# Designing an antibody Fv against a CCA-adding enzyme C-terminal domain-containing protein

The target is a CCA-adding enzyme C-terminal domain-containing protein from the Rhizobium/Agrobacterium group.

Target sequence: MPKDAERLAALAARLRLSKAETRFLDHFARAPKPAESIKDAVFDRDLYRYGTEGIIAVLKLELASARTRAEDDSGAMARTARLSALLKRAEAFVKPQFPLSGADVLAAGVEPGPRVGKVLKTIEDEWVAASFAADRAKLIARIKDLSGT

Starting Fv, with each chain numbered sequentially: VH: DVQLQESGPSLVKPSQTLSLTCSVTGDSVDKGYWSWIRKFPGNRLEYMGYVYKDGETYYNPSLKSRISITRDTSKNQYYLDLNSVTTEDTATYYCANDDGDYWGQGTLVTVSA VL: DIVLTQSPATLSVTPGNSVSLSCRASQSVGGFLHWYQQKSHESPRLLIKYTWSLASGIPSRFSGSGSGTDFTLSINSVETEDFGMYFCQQDKSYPYTFGGGTKLEIK

Co-folded model of the target and the binder:
């Protein structure tokens, strides 16, 4: 079933859904549809960025569709197996905890004001892009390089 | 998905006040920093200022005595007022979050007698 | 105010070739240098944050480098959709300022 954020938002308004129900529908509509060839690292970054709930829902629909629309046994098995593996990974995903806060940004030499939040958001994005591999010290060193300290 | 859109007059007479509205959807103007930027003929961009939570503001010193940036959290809008305009204030006006991730479409304002 | 000087003012390139755009600051901005693209009749689009960090959704053919006062935006294998204006911007100090721009056009 194709995702359509406008149609889902209109439906939520007509049905007078709760805030929680509306948030779920929005997350589902905006969740990326994983390519079958997606690398695990890219998939984990999507799970971090978009949350697991919407991606799990998309995978369940794709899996059901794959099982009913297969044109041959080998194609159906390969697609079903990959989708099942991604679903298992999403269901087991534990969101990594970002190891810095605004206090760390200030301590690294960034002046108070709008830049503290901007720097923190960018460092988090870089940490996510590196598949959560950079430790606290490496992230702090990046901030010190920005500020010139 | 965050979207910003400017609205207001496209023509203002000299000495009057230019007033623009930025309507924000997908995020709250009560959170974060919200800015106005303008682009003059000839591609020169100028940062005008921001509004922050609780009405805290920053204004470019070049505009300090003429500029006011305010917000209305109930409408999820923020505003630019630029007093005593001259033809040198003719520009395309943009609203944007201060991070620069989201920009409005821009609105051309011409100051002419 | 910190003045950002971009060069060249105009750069003509055949699609598929690579280019580099220069931005020089009047005083050090540390790593607080960002790059925007603006096509005709469009709003500025953030490309690069903090010297080299790609903004969301920006293709990897864009990259940034430099530090302090000298910065470079590189576009590897220019595509037809890349033609337009490019601005550098600093937020080391408020008011934040923009460079005068480089126009990237088809040769």
């Amino acid at each position: 079933m194709p995702k359509d954020a406008e149609r889902l938002a209109a439906l939520a308004a007509r049905l007078r859904l709760s805030k929680a129900e509306t948030r779920f529908l929005d997350h589902f509509a905006r969740a990326p549809k994983p390519a079958e060839s997606i690398k695990d690292a890219v998939f984990d970054r999507d799970l971090y960025r978009y949350g697991t709930e919407g991606i799990i829902a998309v995978l369940k629909l794709e899996l059901a569709s794959a099982r009913t629309r297969a044109e041959d046994d080998s194609g159906a098995m390969a697609r079903t197996a990959r989708l099942s593996a991604l679903l298992k990974r999403a269901e087991a995903f534990v969101k990594p905890q970002f190891p810095l806060s605004g206090a760390d940004v200030l301590a690294a030499g960034v002046e108070p004001g709008p830049r503290v939040g901007k720097v923190l958001k960018t460092i988090e994005d870089e940490w996510v892009a590196a598949s959560f591999a950079a430790d606290r010290a490496k992230l702090i060193a990046r901030i010190k390089d920005l500020s010139g300290t | 998905d965050v979207q910003l859109q400017e609205s207001g007059p496209s023509l203002v007479k000299p000495s009057q006040t230019l007033s623009l509205t930025c309507s924000v959807t997908g995020d709250s103007v009560d959170k974060g920093y919200w800015s106005w930027i303008r682009k003059f003929p000839g591609n020169r961009l100028e940062y005008m200022g921001y509004v922050y939570k609780d009405g805290e503001t920053y204004y470019n010193p070049s505009l300090k005595s003429r500029i006011s940036i305010t917000r209305d959290t109930s409408k999820n809008q923020y505003y630019l007022d630029l007093n005593s305009v001259t033809t040198e204030d003719t520009a395309t006006y943009y609203c944007a979050n201060d991070d620069g991730d989201y920009w409005g479409q821009g609105t051309l304002v011409t100051v002419s007698a | 105010d910190i003045v950002l000087t971009q060069s060249p003012a105009t750069l003509s390139v055949t699609p598929g070739n690579s280019v580099s755009l220069s931005c020089r600051a009047s005083q050090s901005v540390g790593g607080f240098l960002h790059w925007y693209q603006q096509k005709s009749h469009e709003s500025p689009r953030l490309l690069i944050k903090y010297t080299w960090s790609l903004a969301s959704g920006i293709p990897s053919r864009f990259s940034g480098s430099g530090s302090g006062t000298d910065f470079t935006l590189s576009i590897n294998s220019v595509e037809t959709e890349d033609f337009g204006m490019y601005f550098c911007q600093q937020d080391k100090s408020y008011p934040y300022t923009f460079g005068g721009g480089t126009k990237l056009e088809i040769k």

All structures and binding outcomes described here are computational predictions, not measured results.

## Around the target's 114–126 stretch

What does light-chain Y50L do in CDR-L2?

The modelled interaction gets stronger, and this variant becomes the reference, the design on which further mutations are made. Tyrosine lies against target K118, V119, T122 and L146, with a backbone hydrogen bond to R142. Leucine keeps all of these except K118. Light-chain F32 trades target S147 for V119, heavy-chain Y33 reaches G113, and light-chain Y94 lets go of P114 and K118. A compact aliphatic side chain probably fits this largely nonpolar patch better than a long ring with a hydroxyl.

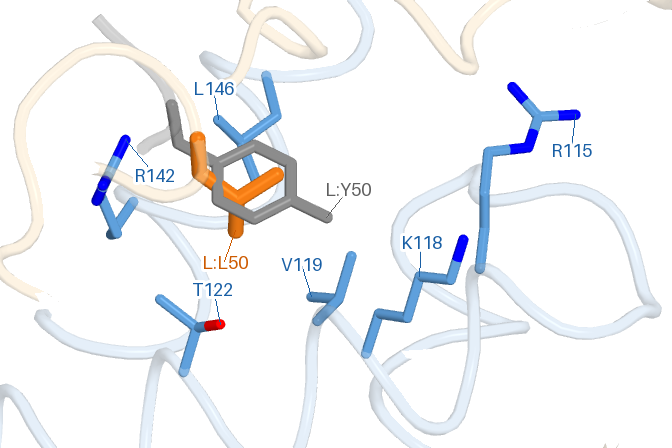
Light-chain Y50L near target K118, V119, T122, R142 and L146, with the old side chain in gray, the new one in orange and target residues in blue. These views use one predicted model apiece and draw its polar contacts as dashes; the text follows the consensus of the predictions, so the two can differ.

How does heavy-chain Y50H fare in CDR-H2?

It weakens the modelled interaction. Histidine still rests on target P114, as tyrosine does, though light-chain D91 stops packing against R115. Proline rings often stack well on aromatic faces, and the smaller, more polar histidine may be a poorer partner.

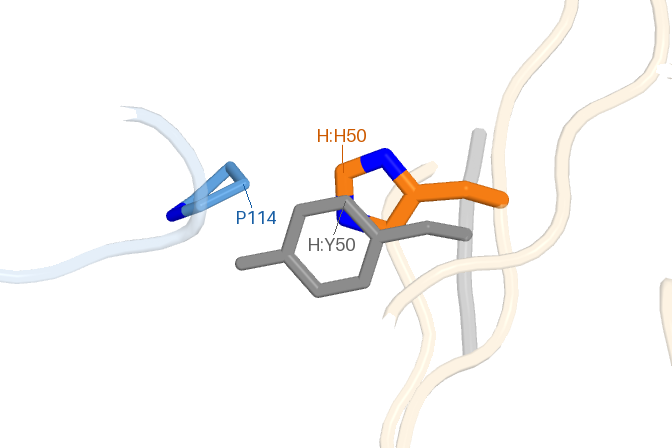
Heavy-chain Y50H beside target P114.

What happens with K49E in the light-chain framework?

The modelled interaction gets much weaker. Lysine lies along target T122 and forms a salt bridge with D125. With glutamate, the model cannot place the antibody reliably, so there are no new contacts to compare. The likely cause is the charge reversal, which replaces attraction to D125 with repulsion.

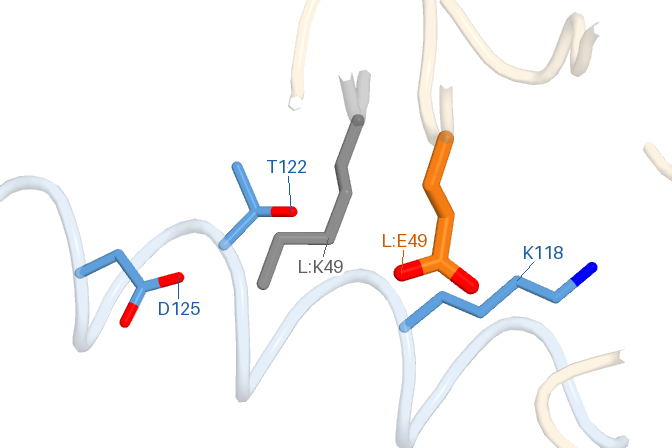
Light-chain K49E with target K118, T122 and D125.

What is the effect of heavy-chain Y33M in CDR-H1?

The modelled interaction stays about the same, and the reference keeps tyrosine. Tyrosine covers target G113 and P114, whereas methionine touches P114 and K118. Heavy-chain Y52 picks up G113 and P114, and light-chain D91 loses its packing on R115. A flexible hydrophobic side chain seems an adequate substitute, perhaps because a neighboring ring takes over part of the work.

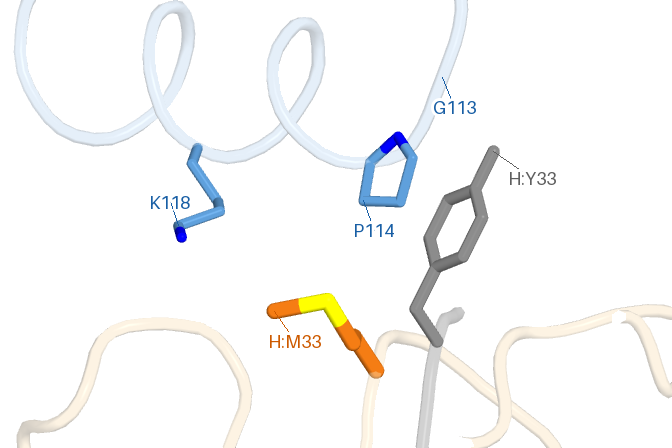
Heavy-chain Y33M with target G113, P114 and K118.

What comes of light-chain D91E in CDR-L3?

The result is a weaker modelled interaction. Both acids form a salt bridge with target K118 and a backbone hydrogen bond to R115, but only aspartate also packs against R115. Charge alone is apparently not enough here, and glutamate's extra methylene group may make for a less snug fit.

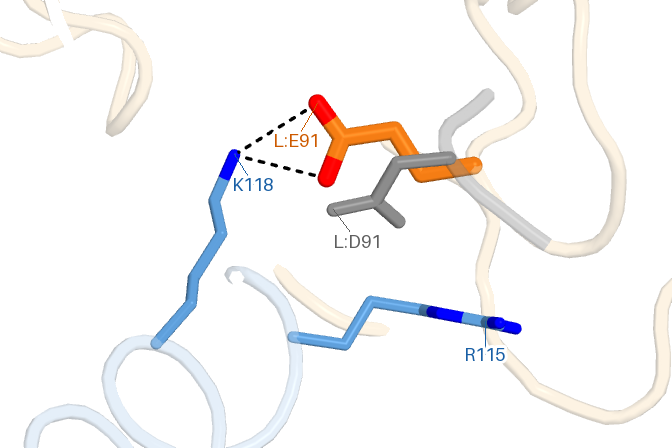
Light-chain D91E with target R115 and K118.

Back in CDR-H2, what does heavy-chain Y50P do?

The modelled interaction weakens. Tyrosine reaches target P114, while proline makes no lasting contact with the target. Proline is short and also constrains the backbone. Taken with the histidine variant, this suggests that the position benefits from a large aromatic face against P114.

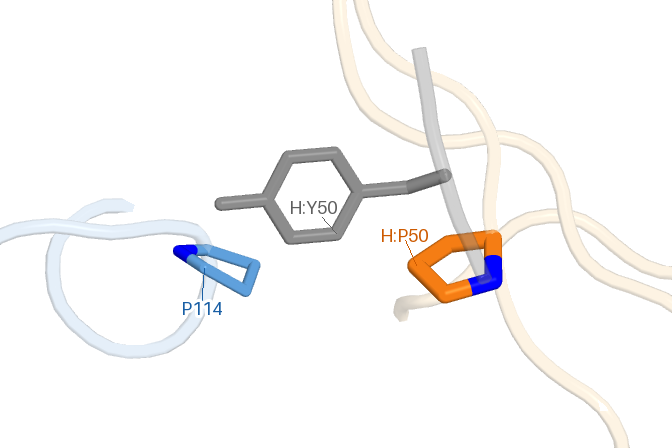
Heavy-chain Y50P beside target P114.

## CDR-L2 and the patch around target E126 and R142

How does the complex respond to light-chain S53R?

The modelled interaction becomes far weaker. Serine sits against target E126 and hydrogen-bonds to it. Arginine forms a salt bridge with E126 and touches T122, but it also brings its positive charge close to R142.

The antibody shifts on the target. Light-chain F32 loses L146, W52 loses E126, and L50 loses its backbone hydrogen bond to R142. The heavy chain gains contacts with G113 and K121, which do not make up the difference. Bulk and charge repulsion together probably outweigh the new salt bridge.

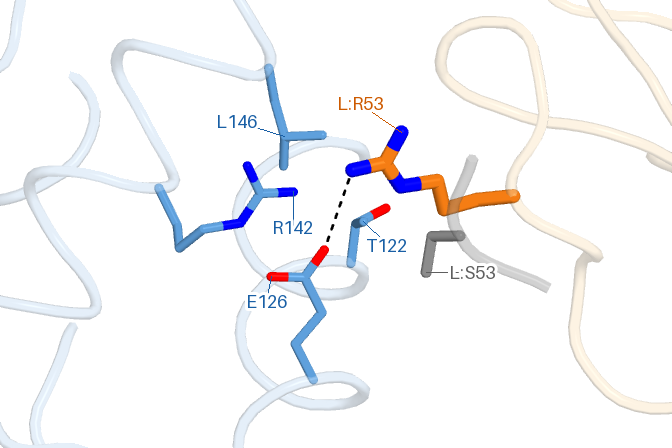
Light-chain S53R with target T122, E126, R142 and L146.

What about light-chain L50V?

This variant has a much weaker modelled interaction. Leucine spans target V119, T122 and L146 while its backbone bonds to R142, but valine yields no trustworthy model of the complex. Valine is one carbon shorter and branches next to the backbone, so it may fail to fill the patch or may disturb the loop. Across tyrosine, leucine and valine, shape seems to matter as much as hydrophobicity.

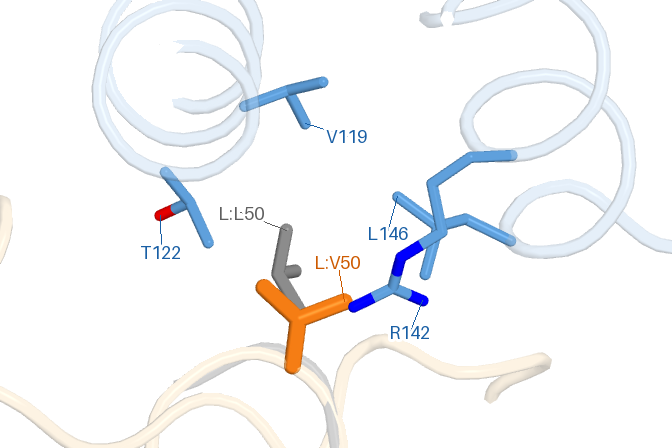
Light-chain L50V, laid onto the reference pose, with target V119, T122, R142 and L146.

Where does light-chain S53G lead?

It sharply weakens the modelled interaction. Glycine has no hydroxyl to offer target E126 and holds no consistent target contact. Light-chain L50 loses its backbone bond to R142, and D91 loses both its bond to R115 and its packing there, while light-chain Y96 gains a contact with P114. Serine may therefore help hold the light chain in place, through a short hydrogen bond and a backbone less flexible than glycine's.

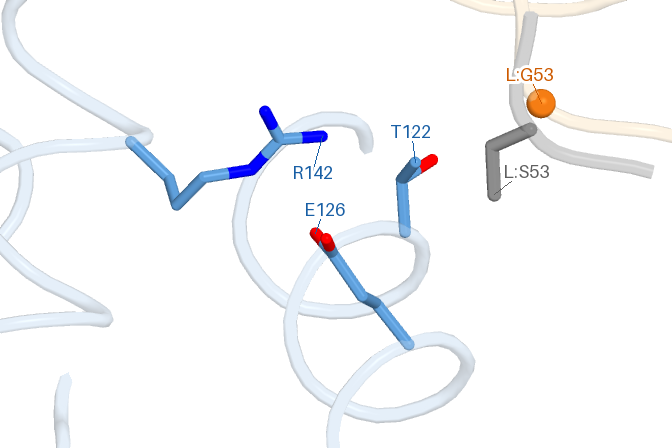
Light-chain S53G with target T122, E126 and R142.

## The heavy-chain loops at target P114 and K118

What does heavy-chain D98F change in CDR-H3?

It strengthens the modelled interaction, and the variant becomes the new reference. Aspartate engages only target K118, through packing, a salt bridge and a backbone hydrogen bond. Phenylalanine gives up the polar bonds but lies across P114, R115 and K118. Heavy-chain D99 and light-chain H34 gain packing on K118, and H34 also hydrogen-bonds to it, while heavy-chain D101 loses its salt bridge with K121.

Lysine and arginine have long hydrocarbon stems that a ring can cover. That burial probably pays here, especially as light-chain D91 still pairs with the charge of K118.

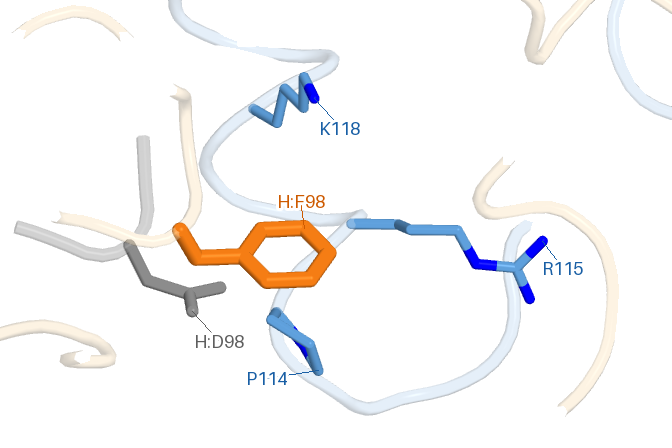
Heavy-chain D98F with target P114, R115 and K118.

How does heavy-chain Y33R compare with this reference?

Its modelled interaction is weaker. Arginine keeps tyrosine's contact with target P114 but not the one with G113, and heavy-chain F98 comes away from R115. Methionine also gives up G113 at no clear cost, so the positive charge, close to a stretch carrying R115 and K118, is the more plausible problem.

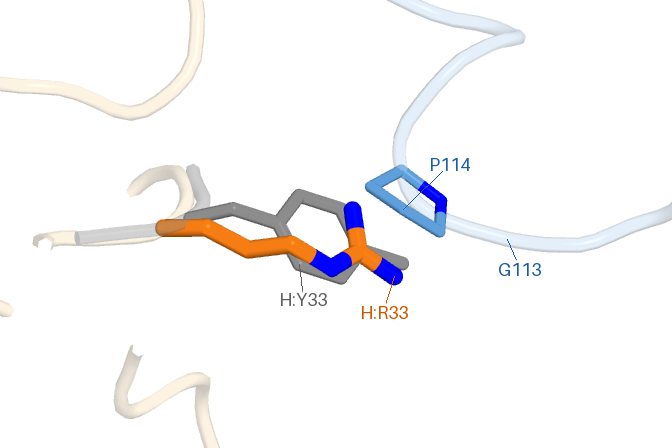
Heavy-chain Y33R with target G113 and P114.

And heavy-chain D99N, in CDR-H3?

The modelled interaction is essentially unchanged, so aspartate stays. Both side chains rest against target K118. The salt bridge that D99 makes with K121 in the starting design is already absent from the reference, which may be why removing the charge matters so little.

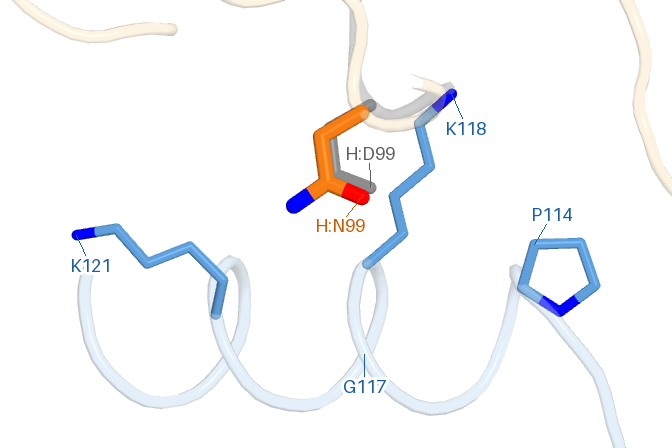
Heavy-chain D99N with target P114, G117, K118 and K121.

## The light-chain loops and the target's C-terminal end

What does light-chain S53R do with heavy-chain F98 in place?

The modelled interaction gets weaker, though the drop is smaller than before. In place of serine's hydrogen bond, arginine forms a salt bridge with target E126, and it packs on T122 and E126. Heavy-chain D99 and D101 gain salt bridges with K121, and light-chain F32 reaches V110.

However, light-chain K49 loses its salt bridge with D125, L50 loses its backbone bond to R142, and heavy-chain F98 leaves R115. The bond to R142 disappears in every variant that replaces this serine, which suggests that serine helps seat the whole loop.

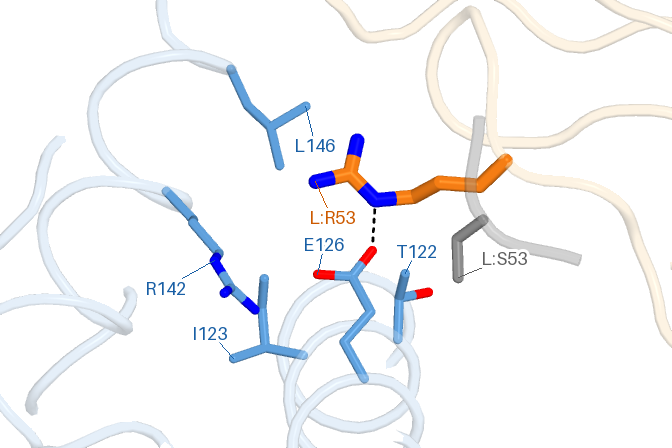
Light-chain S53R with target T122, I123, E126, R142 and L146.

What follows from light-chain S28F in CDR-L1?

There is no appreciable change in the modelled interaction, and serine is retained. Serine hydrogen-bonds to the backbone of target T149, whereas phenylalanine lies against G148 and T149. Light-chain F32 also loses its contact with V119. At the very end of the target chain, polar and nonpolar contacts seem to be a roughly even trade.

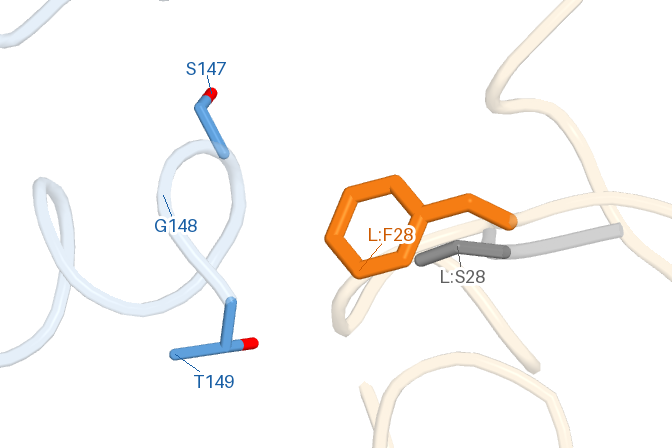
Light-chain S28F with target S147, G148 and T149.

## The resulting interface

The best design carries Y50L/D98F, in the light and heavy chains respectively. Its modelled interaction is much stronger than that of the starting design, although the interface is predicted with only moderate confidence.

Final Fv: VH: DVQLQESGPSLVKPSQTLSLTCSVTGDSVDKGYWSWIRKFPGNRLEYMGYVYKDGETYYNPSLKSRISITRDTSKNQYYLDLNSVTTEDTATYYCANFDGDYWGQGTLVTVSA VL: DIVLTQSPATLSVTPGNSVSLSCRASQSVGGFLHWYQQKSHESPRLLIKLTWSLASGIPSRFSGSGSGTDFTLSINSVETEDFGMYFCQQDKSYPYTFGGGTKLEIK

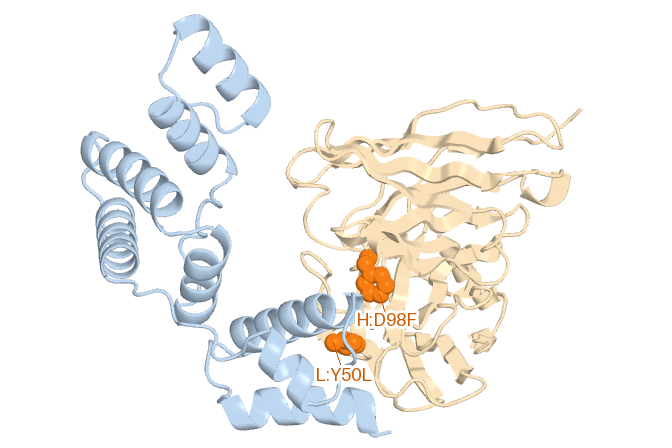
The whole final complex, with the target in pale blue, the binder in pale orange and the side chains that differ from the start as orange spheres.

## What the target wants from a binder

The predictions favor nonpolar cover in two places. Target V119, T122 and L146 are best served by leucine at light-chain 50, with light-chain F32 alongside. Target P114 and the stems of R115 and K118 suit phenylalanine at heavy-chain 98. P114 also suits tyrosine at heavy-chain 50 and an uncharged side chain, tyrosine or methionine, at heavy-chain 33.

Around these patches, the predictions favor polar partners of the right length and charge: light-chain D91 for target K118, K49 for D125 and S53 for E126. Heavy-chain 99 and light-chain 28 tolerate the one alternative tried at each.

In the light chain, the predictions argue most strongly against an acid at 49, valine at 50, and glycine or arginine at 53, and they also disfavor a longer acid at 91. In the heavy chain, they disfavor arginine at 33 and histidine or proline at 50. Counting salt bridges is a poor guide on this surface, where a well-fitted ring can outdo one and a new one can come at the cost of neighboring contacts.